Fitting a nanobody to a helix-turn-helix regulator

How does a protein grip a surface where greasy side chains, charged groups and exposed backbone lie side by side? Each asks for different chemistry, and any polar group that gives up water needs something in return. That is our problem on a helix-turn-helix transcriptional regulator from Limosilactobacillus fermentum.

Here is the target: MKTKMTLSAARVNSGYTIKEASSLIGVHWQTLSSWERDSSRLTVKEADALSKLYHVNMDELFFGPKNEFIRKIREQPA

And here is our starting binder, a nanobody: QLQLVESGGGLVQAGGSLRLSCTASGSTFAMGWFRQGPGKEREFVASINLILDRIYYVDSVKGRFTISRDNAKNTLYLQMNSLKSEDTAVYYCAAVGDSPRLPGIHWGKGTRVTVSS

Here is the predicted structure of the unmutated complex.
Amino acid sequence: MKTKMTLSAARVNSGYTIKEASSLIGVHWQTLSSWERDSSRLTVKEADALSKLYHVNMDELFFGPKNEFIRKIREQPA
Amino acid sequence: QLQLVESGGGLVQAGGSLRLSCTASGSTFAMGWFRQGPGKEREFVASINLILDRIYYVDSVKGRFTISRDNAKNTLYLQMNSLKSEDTAVYYCAAVGDSPRLPGIHWGKGTRVTVSS
């Protein structure tokens, strides 16, 4: 089973700086940074735009607090 | 490859106006302008995102520059009014295409804008 990808991981893997990605989404880079820390409050359109920008299917992205993602990874067997 | 062709740059006196154009060879969901001034890093200027229906400007150009797009022609415009010497830069068109076969940001070759005082 494939582990979902955080927004920050998807951005870096797609080769975007935070400033490039935020500019093309139309938000300040600090706003995108806050979304990468906790993406649970993104609208469906915001998630769709990020999914398309990063070329990652929405069902492959983790939406929620990043620390919750890290905890879940640490609980999974190798 | 998604091709972007810019035009409209030139020499203009401070307080003057220029209109930049950028035509994309294919469909895009986000387009924007970035610029690189002498001795500076490339910086964001303005963008349009069609998924979010958003227009966004860097603070230093807000109220002076207007970004717009003709969707039928895949053409992005930047109307630059009240130009200042600090607006002197090479202006680059950037776009993100709709096709998953052409991922990432695509860049034009740039058009030079020189504002003399």
């Amino acid at each position: 089973m494939k582990t979902k990808m955080t927004l920050s991981a998807a951005r870096v893997n797609s080769g975007y700086t935070i400033k490039e990605a935020s500019s093309l989404i139309g938000v300040h880079w600090q706003t995108l940074s806050s979304w990468e820390r906790d993406s649970s409050r993104l609208t469906v359109k915001e998630a769709d735009a990020l999914s398309k920008l990063y070329h990652v299917n929405m069902d492959e992205l983790f939406f929620g607090p990043k620390n919750e993602f890290i905890r879940k990874i640490r609980e999974q067997p190798a | 490859q998604l091709q972007l062709v810019e035009s409209g740059g030139g020499l203009v006196q401070a307080g003057g106006s220029l209109r930049l154009s950028c035509t994309a060879s294919g469909s895009t969901f986000a387009m924007g302008w970035f610029r690189q001034g002498p001795g500076k890093e490339r910086e964001f200027v303005a963008s349009i995102n069609l998924i979010l229906d958003r227009i966004y400007y860097v603070d230093s150009v807000k109220g002076r520059f207007t970004i717009s797009r003709d969707n039928a022609k895949n053409t992005l415009y930047l109307q630059m009014n009240s130009l200042k010497s600090e607006d002197t830069a090479v202006y680059y068109c950037a776009a993100v295409g709709d096709s998953p076969r052409l991922p990432g940001i695509h860049w034009g070759k740039g058009t030079r804008v020189t504002v003399s005082s």

Numbering runs sequentially along each chain, without an antibody scheme. Every complex here is a computed model, and every binding outcome a prediction rather than a measurement. Each round makes swaps in the working design, the best binder so far.

We begin with G97A/P100S, which is predicted to bind better than the starting nanobody. Binder position 97 has no steady target contact before or after, and Ser100 only grazes the target's His55, where proline had packed. The contacts don't explain the gain, and we can't separate the swaps. Both carry forward.

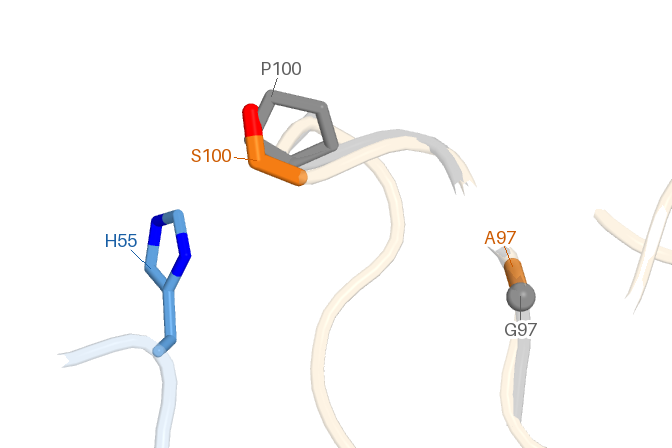
G97A/P100S near target His55, with old side chains gray, new ones orange and target residues blue. Only one of the repeated predictions is pictured each time, with dashes for its possible hydrogen bonds; the text follows the consensus of the predictions, so the two can differ.

Round two is V96A, and predicted binding increases. The binder's valine rested against target Leu24 and Leu53, which alanine merely brushes. Meanwhile, binder Ser100, Gly104 and Trp107 pick up contacts with target His55, Tyr16 and Glu20, respectively. Perhaps less bulk lets the surrounding loop settle closer. We keep Ala96.

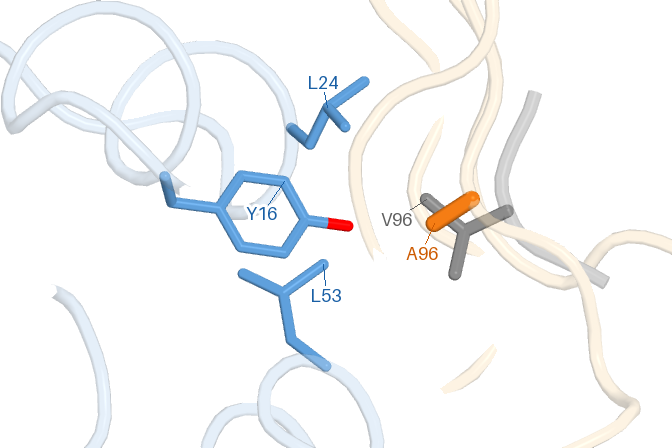
V96A with target Tyr16, Leu24 and Leu53.

Round three, G32R/R54P, signals a large predicted loss of affinity. Binder Arg54 had a salt bridge to target Glu46 and a hydrogen bond to the backbone of target Ile25, and proline can supply neither. Arginine in place of binder Gly32 might also crowd target Leu24. The variant can't be placed reliably, so both explanations are inferences.

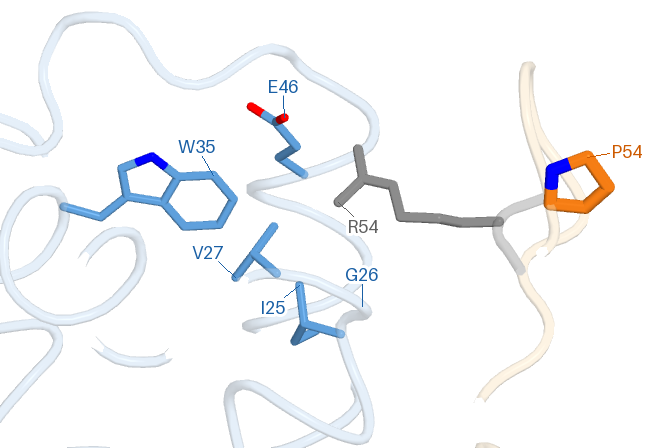
R54P laid onto the earlier pose, near target Ile25, Gly26 and Glu46.

Next, N49I/Y56M is modelled as a far worse binder than the working design. Binder Asn49 and Tyr56 had hydrogen bonds to the target backbone at Leu24 and His28. Their replacements still pack, but both bonds vanish, along with the salt bridge from binder Asp53 to target Lys45. Nonpolar contact seems a poor substitute here.

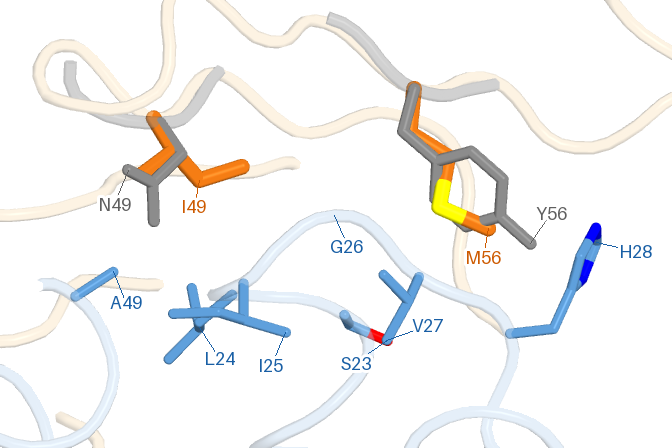
N49I/Y56M along the target stretch from Ser23 to His28.

With L52F, in round five, computed binding falls steeply. The binder's leucine nestled among target Ile25, Lys45, Glu46 and Ala49. A rigid, larger ring may fit that space badly, though we have no trustworthy model of the new complex.

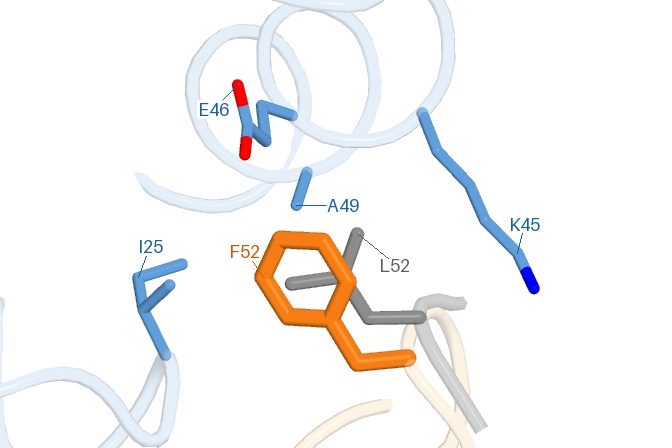
L52F among target Ile25, Lys45, Glu46 and Ala49.

Round six brings G104V, and the forecast is a loss of affinity. This binder position keeps its backbone hydrogen bond to target Tyr16, and its neighbor Pro103 gains packing. But binder Asp53, Arg54 and Ser100 lose their links to target Lys45, Ile25 and His55. Replacing a flexible glycine may shift how the whole binder sits.

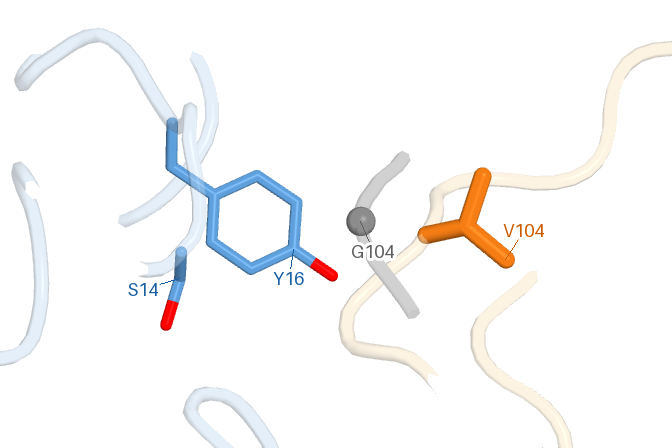
G104V beside target Ser14 and Tyr16.

The N49K variant, in round seven, is expected to bind far worse. No dependable pose emerges, but a long, charged lysine probably can't reproduce the short reach of binder Asn49 to the backbone of target Leu24.

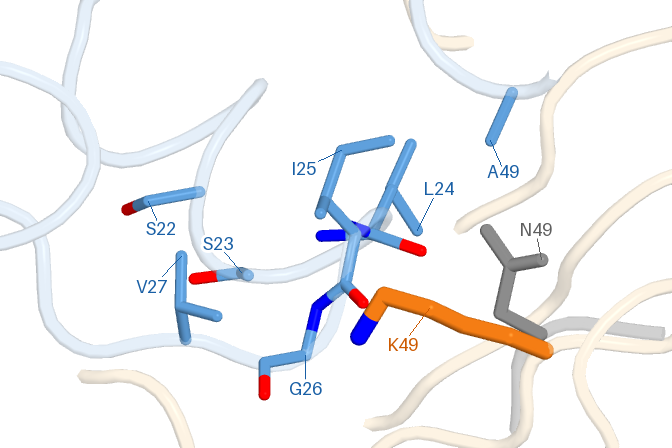
N49K laid onto the earlier pose, near target Ser23, Leu24 and Ile25.

For F29E/I51E, in round eight, predicted binding drops sharply. Binder Phe29 and Ile51 together covered Ala49, Lys52 and Leu53 on a target helix. You might expect glutamates to suit that lysine, but burying charges against mostly hydrocarbon surface is likely costly. The variant's position remains uncertain.

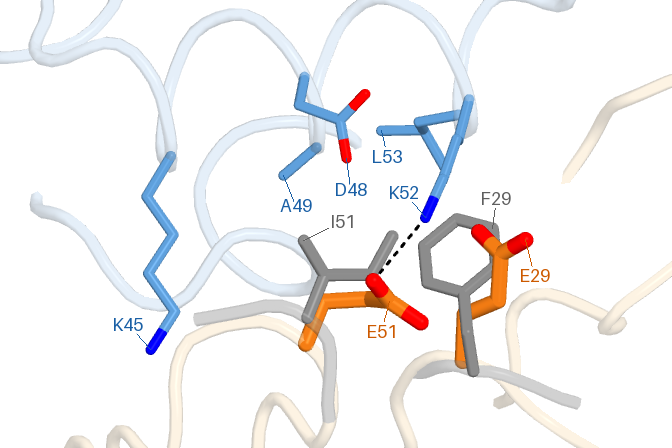
F29E/I51E facing target Asp48, Ala49, Lys52 and Leu53.

Round nine is F29V, and the prediction points to an affinity gain. Valine lets go of target Lys52 but stays against Leu53. Binder Asn49 and Ile51 add packing on target Ile25 and Asp48, and the backbone of binder Ala97 bonds to target His55, although two contacts elsewhere disappear. The smaller side chain may allow a better overall seating. Val29 joins the working design.

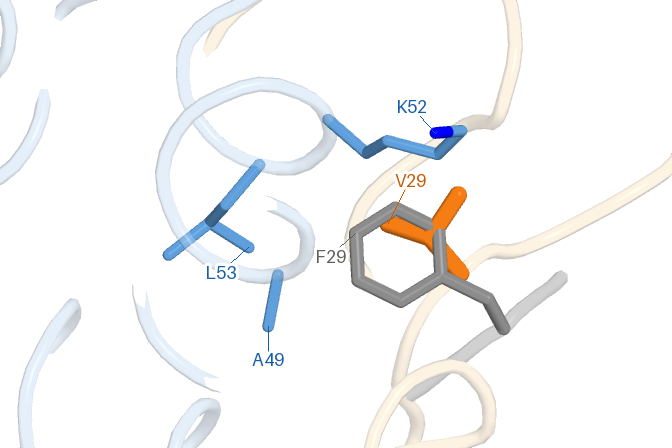
F29V with target Ala49, Lys52 and Leu53.

In round ten, I51Y/S100V makes a far worse predicted binder. Binder Tyr51 keeps target Ala49 and Lys52 but loses Asp48, while binder Val100 meets target His55 as serine did. So small a change in contacts hardly explains the result, and either swap could be responsible.

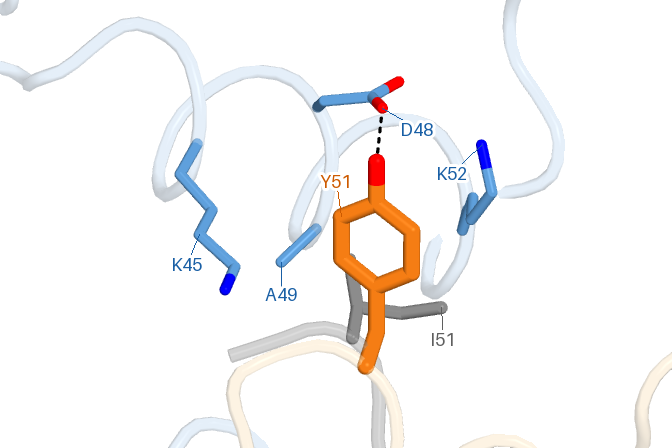
I51Y beside target Asp48, Ala49 and Lys52.

Then comes S47R, with a large decrease in computed binding. The binder's small serine made a hydrogen bond to the backbone of target Ser23. Arginine is plausibly too long for so close an approach, though the model offers no reliable arrangement to inspect.

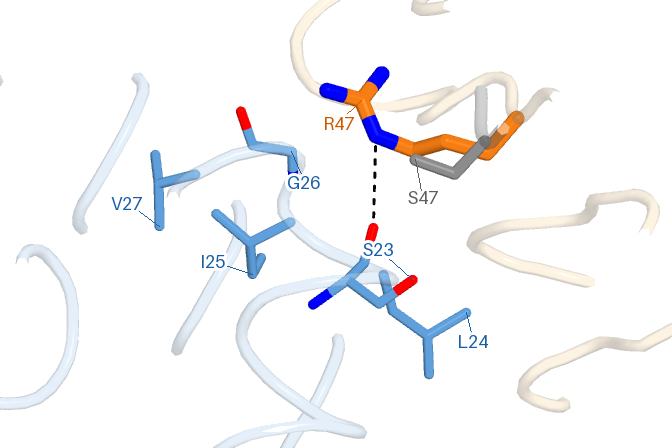
S47R near the target stretch from Ser23 to Val27.

Round twelve, I51N/S100K, registers as a heavy loss of predicted affinity. Asparagine puts a polar amide where binder Ile51 lay against the target helix, and lysine brings length and charge near target His55. Either might hurt, and without a credible pose we can't choose.

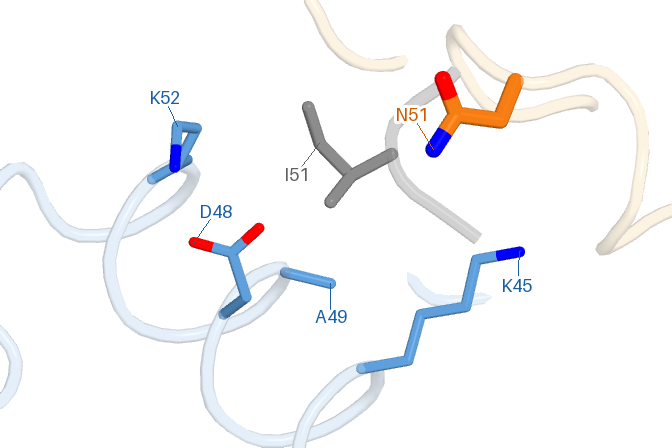
I51N laid onto the earlier pose, by target Asp48, Ala49 and Lys52.

Now take N49S, which is modelled to bind far worse than the working design. Serine still touches target Ile25, but the hydrogen bond to the target's Leu24 backbone goes, as do the salt bridges from binder Asp53 and Arg54. Polarity alone apparently isn't enough, and asparagine's reach and geometry seem to matter.

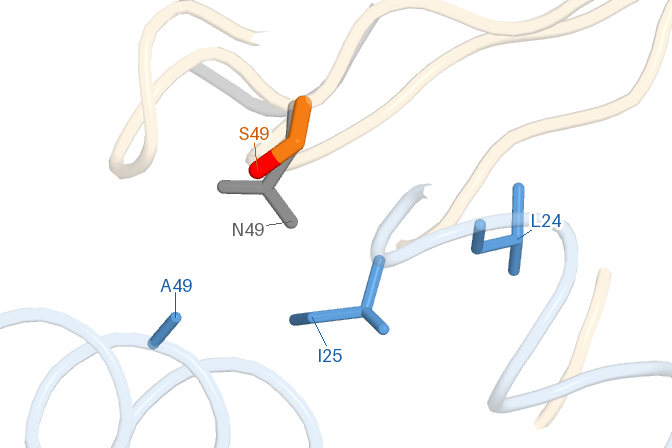
N49S with target Leu24, Ile25 and Ala49.

Round fourteen repeats L52F, now alongside binder Val29, and predicted binding decreases. This time the ring sits against target Lys45, Glu46 and Ala49, just as leucine does, while neighboring binder Asp53 loses its salt bridge. Reaching the same partners apparently doesn't mean fitting them equally well.

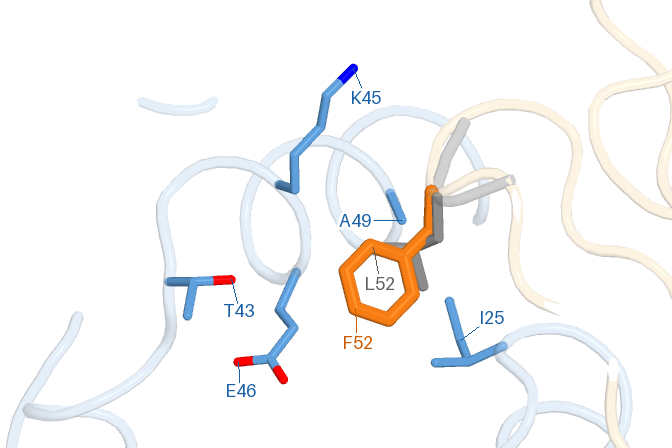
L52F with target Thr43, Lys45, Glu46 and Ala49.

For G32Y/I105Y, in round fifteen, the forecast is a large affinity loss. The nanobody adopts a different pose, with its Tyr32 bonding to the target backbone at Gly26 and Val27. The packing of binder Ile105 against target Tyr16, Glu20 and Leu24 is gone, and the new bonds don't appear to compensate.

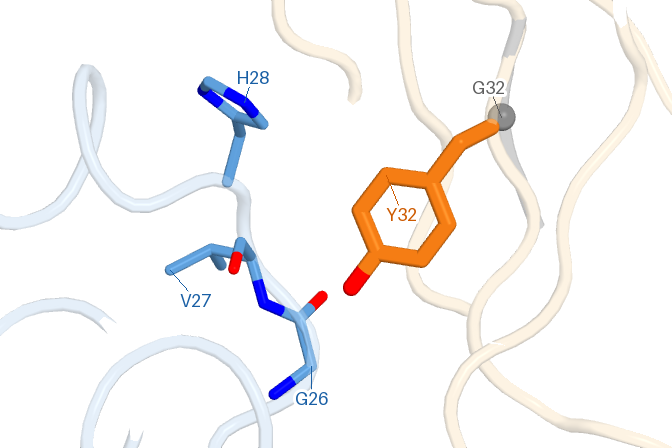
G32Y near target Gly26, Val27 and His28, with the old binder laid onto the new pose.

In round sixteen, L102T is predicted to bind about as well as the working design. The binder's leucine only skimmed target His55, and threonine makes no lasting contact, so there was probably little to lose. We stay with leucine.

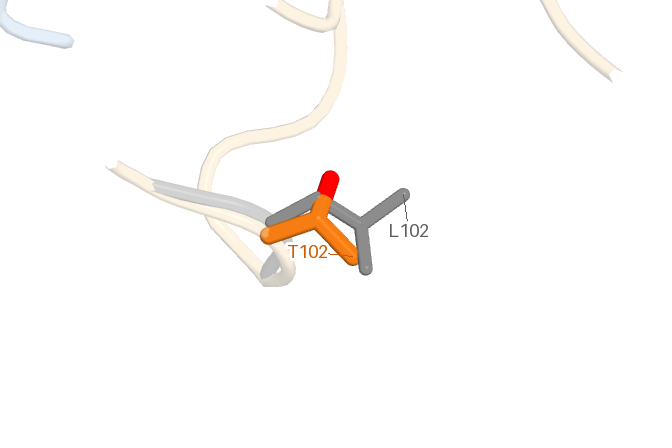
L102T, with no target residue close enough to draw.

With S99T, in round seventeen, computed binding is essentially unchanged. This binder position bonds to target His55 through its backbone, which threonine preserves. The salt bridge from binder Asp53 disappears here too, suggesting that it can't by itself explain the earlier losses. Ser99 stays.

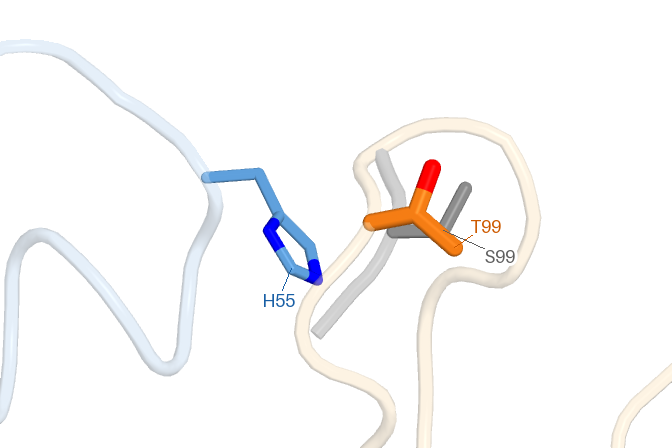
S99T beside target His55.

Round eighteen, V29F/L102I, points to a large loss in predicted affinity. Binder Phe29 regains target Lys52, but binder Ile51 and Ala97 lose their contacts with target Asp48 and His55. Binder Ile102 has no steady partner. Round nine makes the ring the likelier cause, though isoleucine may contribute.

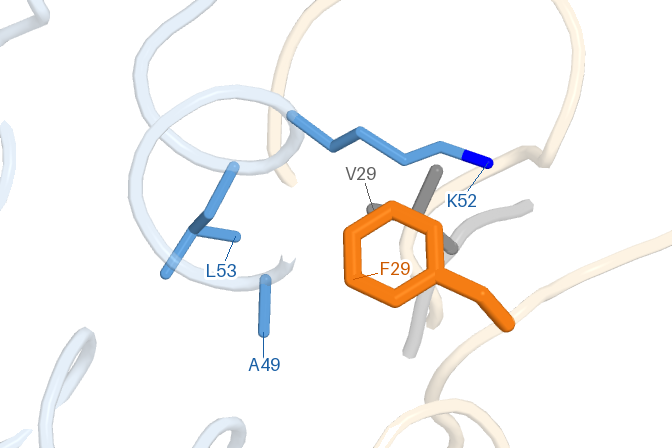
V29F facing target Ala49, Lys52 and Leu53.

In round nineteen, S100N is expected to be about as good a binder as the working design. Asparagine lies against target His55 just as serine does, so either modest polar side chain seems acceptable. We keep serine.

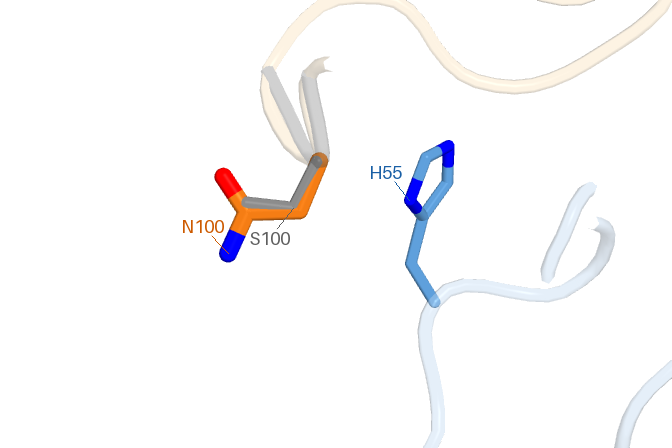
S100N beside target His55.

The best design overall therefore carries F29V/V96A/G97A/P100S, and it is predicted to bind far better than the start, with a confidently modelled interface.

Here is its sequence: QLQLVESGGGLVQAGGSLRLSCTASGSTVAMGWFRQGPGKEREFVASINLILDRIYYVDSVKGRFTISRDNAKNTLYLQMNSLKSEDTAVYYCAAAADSSRLPGIHWGKGTRVTVSS

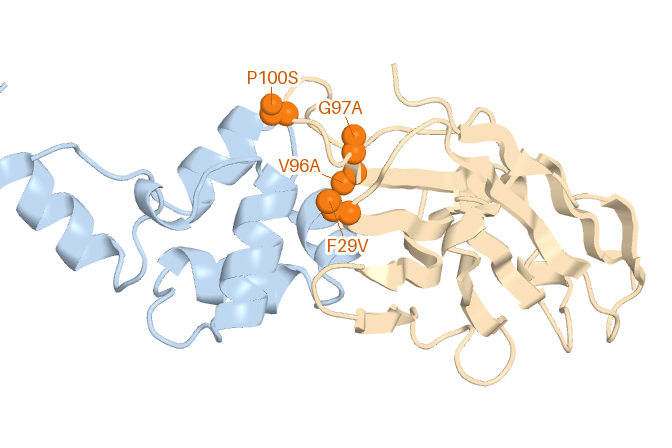
The whole final complex, with the target pale blue, the binder pale orange and the side chains changed by F29V/V96A/G97A/P100S as orange spheres.

So what does this target want? The predictions favor hydrogen bonds from binder Ser47, Asn49 and Tyr56 to the target backbone at Ser23, Leu24 and His28. The evidence is strongest for Asn49, where both a longer and a shorter replacement fare badly. They also favor aliphatic side chains, binder Ile51 and Leu52, against the helix around target Ala49. Binder Arg54 pairs with target Glu46, and binder Ile105 covers target Tyr16 and Leu24, although neither was changed alone.

Near target Leu53, the models prefer compact nonpolar residues, valine at binder position 29 and alanine at 96. The binder loop passing target His55 and Tyr16 works largely through its backbone, tolerating modest swaps at 99, 100 and 102 while preferring glycine to valine at 104. What the predictions discourage is an aromatic ring at binder position 29 or 52, or a long, charged side chain at 47 or 49. Less certainly, because those swaps came in pairs, they also argue against bulk at binder position 32 and polarity at 51.